# Substitutions in a minibinder against a Pseudomonas 5' nucleotidase

The target is an NT5C-type 5' nucleotidase from Pseudomonas.

Target sequence: MGARLYPKTPRVYLDQDGPLFDFEAGAKSRGMSFEHYKQMAGAFISLEVTKGAIEAVQSIWDMGYEPWVMTKAPDSNPYAATEKLLSINTHFPSLRGRVDITSDKGKGRSCDFLVDDHPEWANASNFNGTVILFKDNWPEILEILYRHKP

Starting binder: MRRITFDESVAYLEAKGKSPFRNENGEPITLDEYKDLLREVLSEKFPDYEIIVEVIDQGSTQVYLKKK

All structures and binding outcomes here come from computation, and none has been measured.

(1) The first variant changes binder threonine 61 to serine. Thr61 hydrogen-bonds to target Asp62, with both side-chain and backbone bonds. The substitution is predicted to destabilize the complex greatly relative to the starting design, which is kept. The variant cannot be placed reliably on the target. Serine retains the hydroxyl, so threonine's methyl group may help hold this loop in shape.

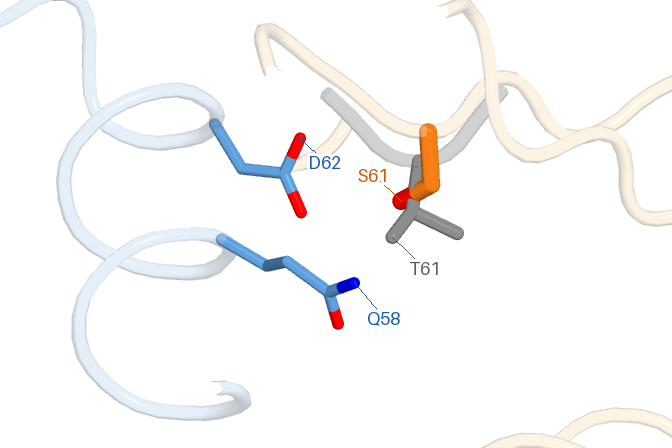
Threonine 61 to serine, overlaid on the earlier pose near target Gln58 and Asp62, with the old side chain gray, the new one orange and target residues blue. The close-ups each come from a single predicted structure, whose polar contacts are dashed; the text counts only contacts that most of the models share.

(2) Binder glutamine 58, a loop residue that rests against target Trp61 and forms a backbone hydrogen bond with it, changes to asparagine. This is predicted to stabilize the complex, and the variant becomes the best design so far. Asn58 makes no persistent contact, but binder Gly59 gains a backbone hydrogen bond to target Gln58. Binder Phe6 loses target Met63, and binder Thr61 loses its backbone bond to target Asp62. The shorter amide may favor a different loop shape.

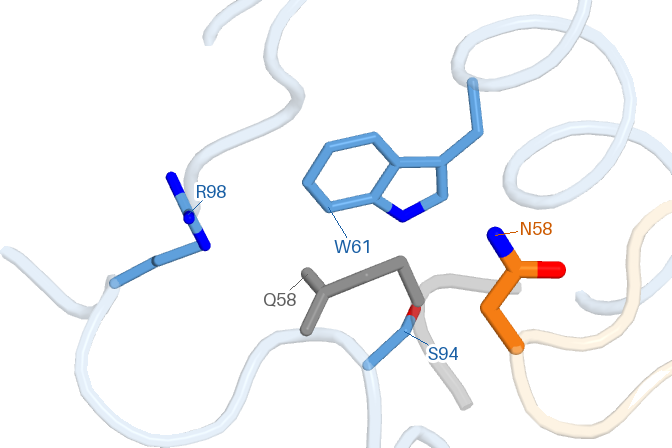
Glutamine 58 to asparagine, with target Trp61, Ser94 and Arg98.

(3) In the same binder loop, serine 60, which hydrogen-bonds to target Asp62, changes to proline. Predicted stability rises, and Pro60 is carried forward. It only grazes target Gln58, Trp61 and Asp62, but binder Phe6 and Thr61 recover their lost contacts and binder Val55 settles against target Gln58. Proline restricts the backbone, which probably positions its neighbors.

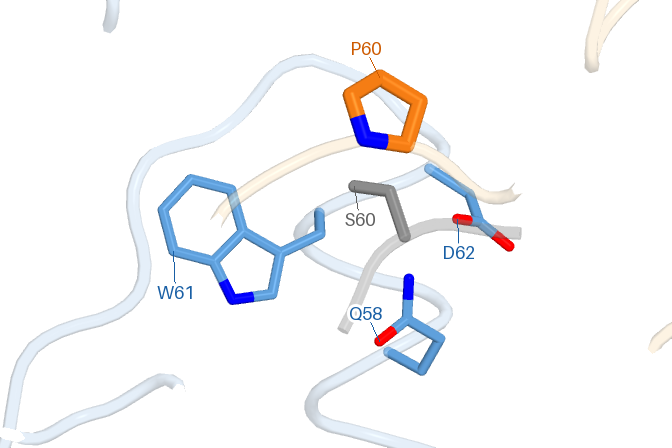
Serine 60 to proline, with the old binder overlaid on the new pose near target Gln58, Trp61 and Asp62.

(4) Binder isoleucine 56, a loop residue that brushes target Gln58, changes to threonine. Predicted stability is essentially unchanged, and Ile56 stays. Thr56 is just as peripheral. Binder Asp57 gains contacts with target Pro93 and Ser94, and binder Pro60 with target Trp61, without evident benefit.

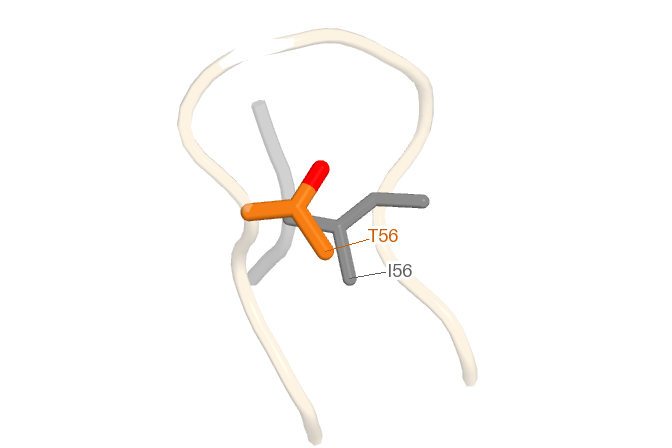
Isoleucine 56 to threonine, with no target residue near enough to draw.

(5) This variant changes binder valine 10 to leucine, glutamate 27 to isoleucine, asparagine 58 to aspartate and proline 60 to arginine. Val10 lies against target Tyr146, Glu27 forms a salt bridge with target Lys51, Asn58 now rests on target Trp61, and Pro60 makes glancing contacts. The set is predicted to destabilize the complex severely and is dropped. No dependable binding mode emerges. Losing the charge pair or the proline's rigidity could contribute, but the effects cannot be separated.

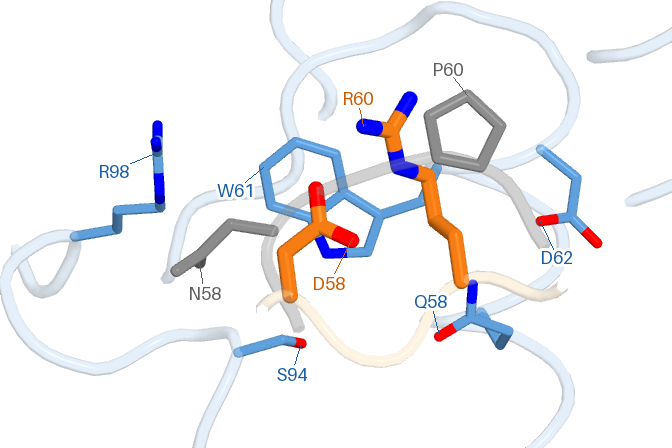
Proline 60 to arginine and asparagine 58 to aspartate, overlaid on the earlier pose near target Gln58, Trp61, Asp62, Ser94 and Arg98.

(6) Binder phenylalanine 6 changes to aspartate, proline 28 to arginine, asparagine 58 to aspartate and glycine 59 to asparagine. On the target, Phe6 covers Asp62, Met63 and Tyr146, Pro28 meets Lys51, Gly52 and Pro139, Asn58 touches Trp61, and Gly59 bonds to Gln58. A large predicted destabilization rules the variant out. Its placement is uncertain. One possible cause is the new negative charge beside target Asp62.

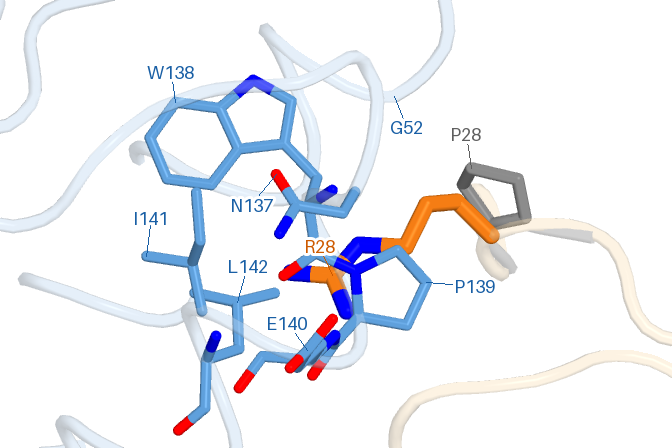
Proline 28 to arginine, overlaid on the earlier pose near target Gly52 and Asn137 through Leu142.

(7) The binder substitutions are phenylalanine 6 to tyrosine, valine 10 to lysine, phenylalanine 21 to alanine and leucine 31 to phenylalanine. Phe6 and Val10 flank target Tyr146, Phe21 nestles among target Met63, Pro139, Leu142, Glu143 and Tyr146, and Leu31 has a backbone hydrogen bond to target Glu55 in the starting design. The complex is predicted to be far less stable, and none is kept. The model finds no convincing arrangement. Removing the Phe21 ring plausibly empties a hydrophobic site, although it is not tested alone.

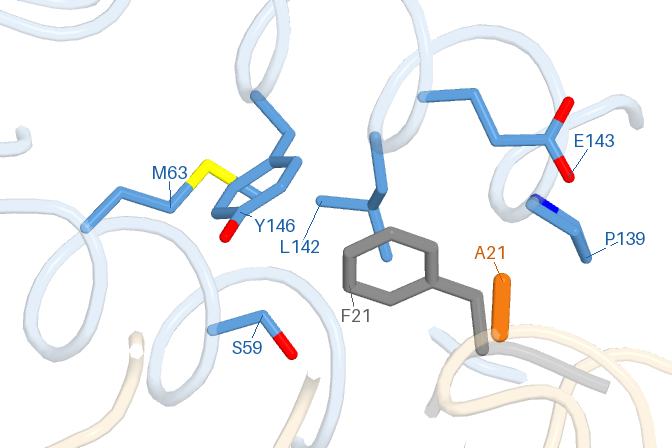
Phenylalanine 21 to alanine, overlaid on the earlier pose near target Ser59, Met63, Pro139, Leu142, Glu143 and Tyr146.

(8) Binder phenylalanine 6 alone changes to asparagine. From the first helix, its ring contacts target Asp62, Met63 and Tyr146. The substitution is predicted to destabilize the complex strongly and is discarded. Asn6 reaches only Asp62, and binder Asp7 loses its hydrogen bond to Tyr146. A short polar side chain apparently cannot cover this largely nonpolar patch.

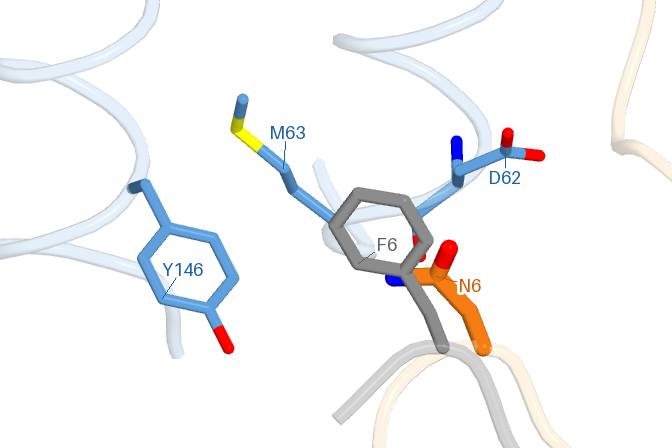
Phenylalanine 6 to asparagine, with target Asp62, Met63 and Tyr146.

(9) Binder asparagine 58, lying against target Trp61, changes to phenylalanine. Predicted stability falls sharply, so Asn58 remains. The variant has no well-defined position on the target. Although aromatic rings can stack on tryptophan, this loop may need a small residue to keep its shape.

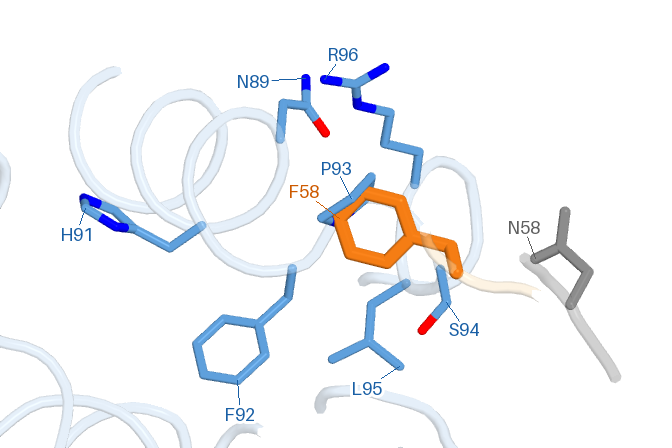
Asparagine 58 to phenylalanine, overlaid on the earlier pose near target Asn89 and His91 through Arg96.

(10) Binder proline 60, in light contact with target Gln58, Trp61 and Asp62, changes to valine. This is predicted to destabilize the complex, and proline is retained. Val60 skims the same residues, and binder Asn58 even gains a backbone hydrogen bond to Trp61. The contacts do not explain the loss, which suggests that proline acts through backbone restraint.

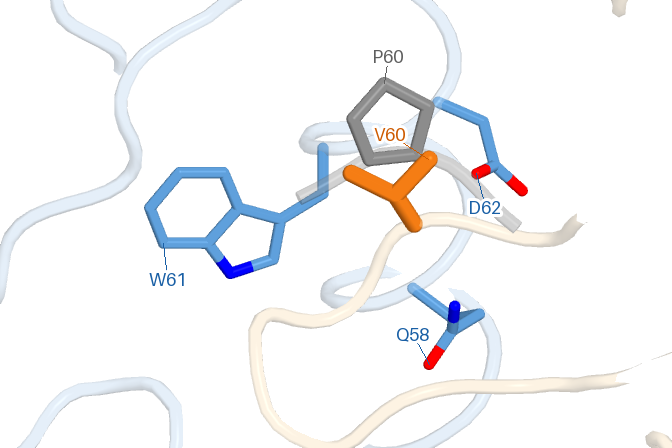
Proline 60 to valine, with target Gln58, Trp61 and Asp62.

(11) Binder phenylalanine 6 changes to methionine, phenylalanine 21 to tyrosine, arginine 22 to isoleucine and proline 28 to isoleucine. Both phenylalanines contact target Met63 and Tyr146, the last three residues all touch target Pro139, and Arg22 pairs with target Glu143. The combination is predicted to destabilize the complex greatly and is set aside. Met6 touches only target Asp62, Tyr21 loses Pro139, and Ile22 cannot form the salt bridge. Ile28 leaves target Lys51 and adds Glu55, Trp138 and Leu142. Binder Glu14 replaces Asp7 in bonding to target Tyr146 and Lys149, suggesting that the first helix has shifted.

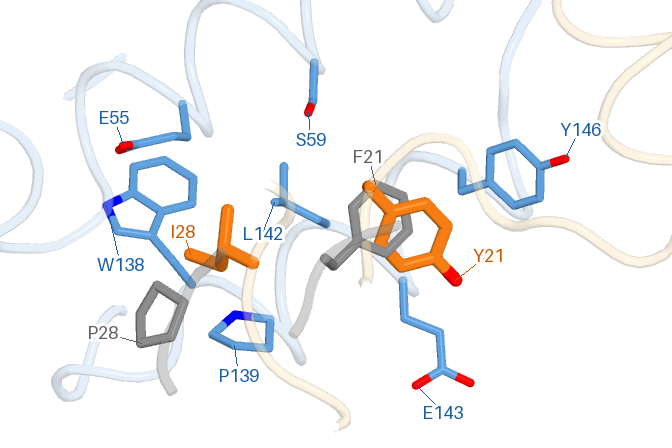
Phenylalanine 21 to tyrosine and proline 28 to isoleucine, with target Glu55, Ser59, Trp138, Pro139, Leu142, Glu143 and Tyr146.

(12) Binder glutamate 27, the loop residue paired with target Lys51, changes to aspartate. Predicted stability holds about level, and Glu27 stays. Asp27 keeps the packing and the salt bridge, while binder Arg22 loses its bridge to target Glu143. The flexible lysine seems to accept an acid of either length.

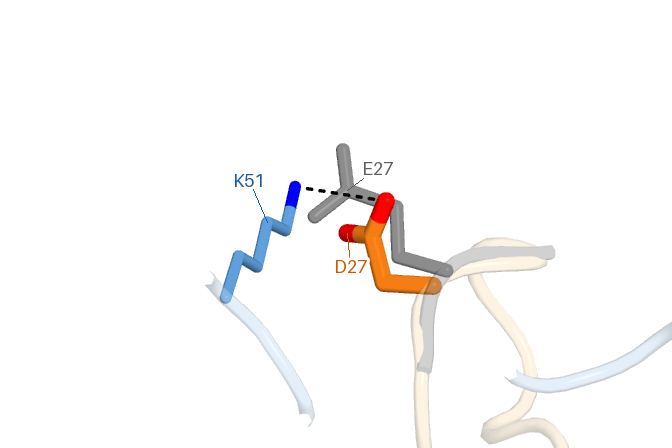
Glutamate 27 to aspartate, with target Lys51.

(13) Binder threonine 61, now hydrogen-bonded to target Gln58 and Asp62, changes to asparagine. The complex is predicted to lose stability, and the substitution is not adopted. Asn61 bonds to Gln58 and keeps the backbone bond to Asp62, but loses the side-chain bond there. Binder Val55 and Gly59 also release Gln58. As with serine, the loop appears to miss threonine's branched shape.

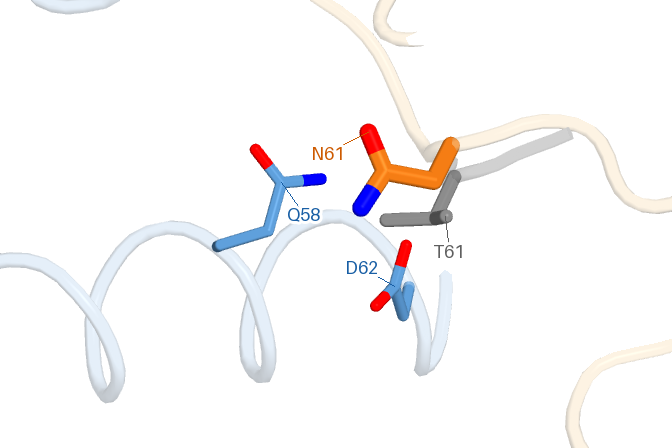
Threonine 61 to asparagine, with target Gln58 and Asp62.

(14) Binder isoleucine 4 changes to leucine, phenylalanine 6 to methionine, tyrosine 34 to lysine and glutamine 62 to aspartate. Only Phe6 has persistent target contacts, with Asp62, Met63 and Tyr146. Together they are predicted to stabilize the complex, giving a new best design so far. Met6 keeps all three contacts, while binder Leu4 and Asp62 make none. From the second helix, Lys34 forms a salt bridge with target Glu55 and a hydrogen bond to target Ser59. Binder Leu31 gains target Ile54, and binder Arg22 loses its bridge to target Glu143. The lysine's charge pair is a plausible contributor, but no variant isolates it.

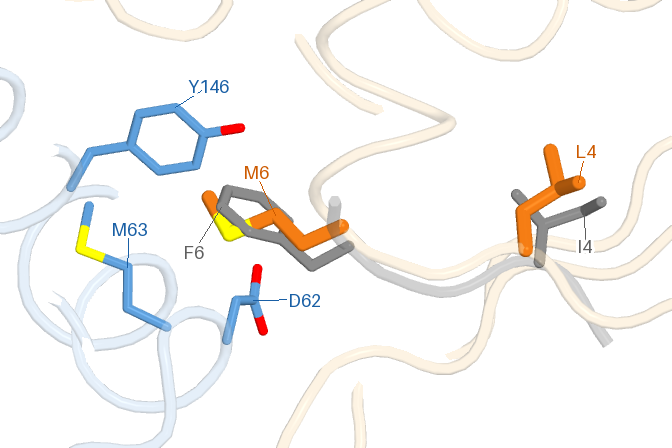
Phenylalanine 6 to methionine and isoleucine 4 to leucine, with target Asp62, Met63 and Tyr146.

(15) This variant changes binder valine 10 to isoleucine, phenylalanine 21 to tyrosine, isoleucine 29 to lysine and threonine 61 to lysine. On the target, Val10 and Phe21 contact Tyr146, Ile29 lies on Glu55, and Thr61 bonds to Gln58 and Asp62. The predicted destabilization is large, and the variant is dropped. No reliable complex is modelled, even though both lysines replace residues facing acids. Losing Thr61 may contribute.

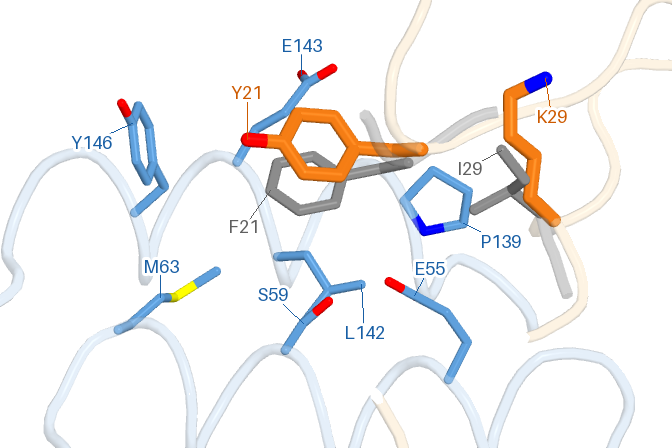
Phenylalanine 21 to tyrosine and isoleucine 29 to lysine, overlaid on the earlier pose near target Glu55, Ser59, Met63, Pro139, Leu142, Glu143 and Tyr146.

(16) Binder valine 10 changes to leucine, arginine 22 to glutamine, isoleucine 29 to lysine and lysine 34 to leucine. Val10 touches target Tyr146, Arg22 now pairs with target Glu140, and Ile29 and Lys34 both contact target Glu55. These are predicted to destabilize the complex severely and are not kept. The binder's position becomes uncertain, perhaps partly because two salt-bridging side chains are removed.

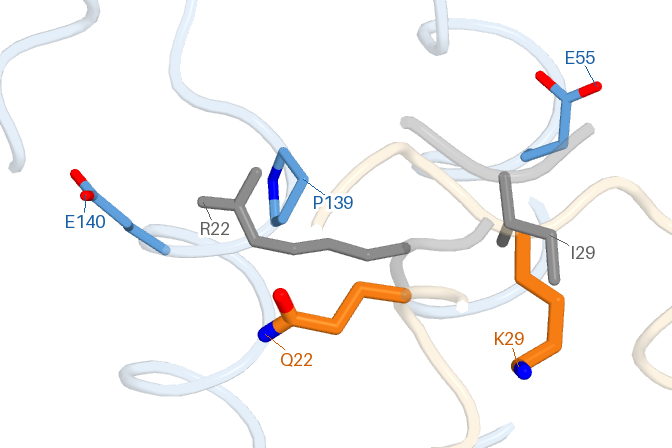
Arginine 22 to glutamine and isoleucine 29 to lysine, with target Glu55, Pro139 and Glu140.

(17) The binder substitutions are glutamate 27 to tyrosine, proline 28 to asparagine, leucine 31 to glutamate and threonine 61 to serine. Glu27 and Pro28 meet target Lys51, Leu31 lies along target Ile54, Glu55 and Gln58, and Thr61 bonds to target Gln58 and Asp62. Predicted stability drops steeply, so the best design so far stands. The variant cannot be placed with confidence. Ser61 was already harmful alone, and Glu31 might be repelled by target Glu55.

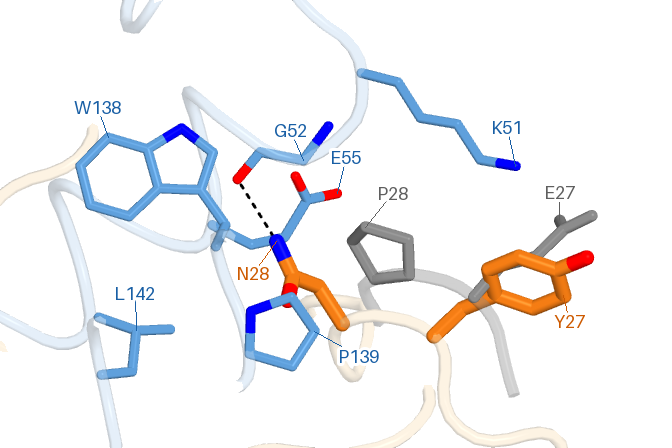
Proline 28 to asparagine and glutamate 27 to tyrosine, with target Lys51, Gly52, Glu55, Trp138, Pro139 and Leu142.

(18) Binder phenylalanine 21 changes to tyrosine, arginine 22 to histidine, proline 28 to glutamate and threonine 61 to valine. The first three surround target Pro139, and Thr61 bonds to target Gln58 and Asp62. The set is predicted to destabilize the complex greatly and is discarded. No trustworthy arrangement results. Added polarity around Pro139 and the loss of threonine's hydroxyl are both possible causes.

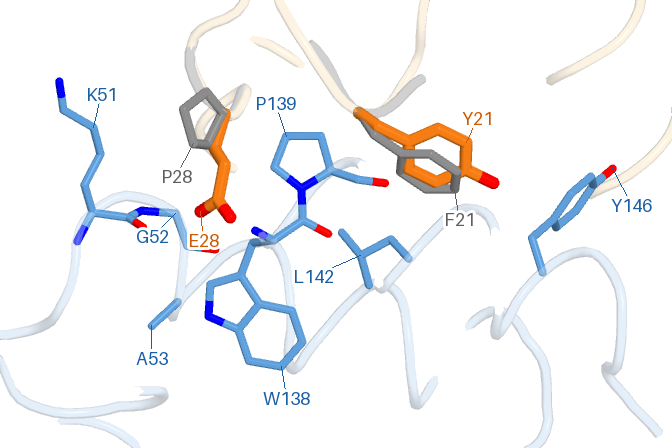
Phenylalanine 21 to tyrosine and proline 28 to glutamate, overlaid on the earlier pose near target Lys51, Gly52, Ala53, Trp138, Pro139, Leu142 and Tyr146.

The best design overall is variant 14, carrying Leu4, Met6, Lys34, Asn58, Pro60 and Asp62. Its interface is modelled with confidence, and its complex is predicted to be far more stable than the starting one.

Final binder: MRRLTMDESVAYLEAKGKSPFRNENGEPITLDEKKDLLREVLSEKFPDYEIIVEVIDNGPTDVYLKKK

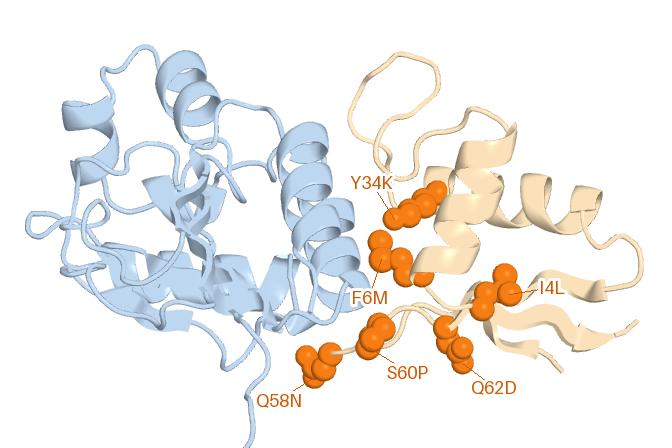
The final complex, with the target pale blue, the binder pale orange and side chains that differ from the start as orange spheres.

The predictions favor nonpolar cover for target Met63, Pro139, Leu142 and Tyr146, supplied by binder Phe21, Val10, Pro28 and either phenylalanine or methionine at position 6. Binder Ile29 and Leu31 lie along the target helix bearing Glu55. Complementary charges border these patches: binder Asp7 faces target Lys149, Arg22 faces Glu140, either acid at position 27 faces Lys51, and Lys34 faces Glu55. Against target Gln58, Trp61 and Asp62, the predictions favor a restrained binder loop with Asn58, Gly59, Pro60 and Thr61.

They disfavor a short polar residue at binder position 6, a bulky ring at 58, valine at 60, and serine or asparagine at 61. Every variant altering Val10, Phe21, Arg22 or Pro28 is also predicted to be much less stable, but these change only in combination, so the case for keeping each is less direct.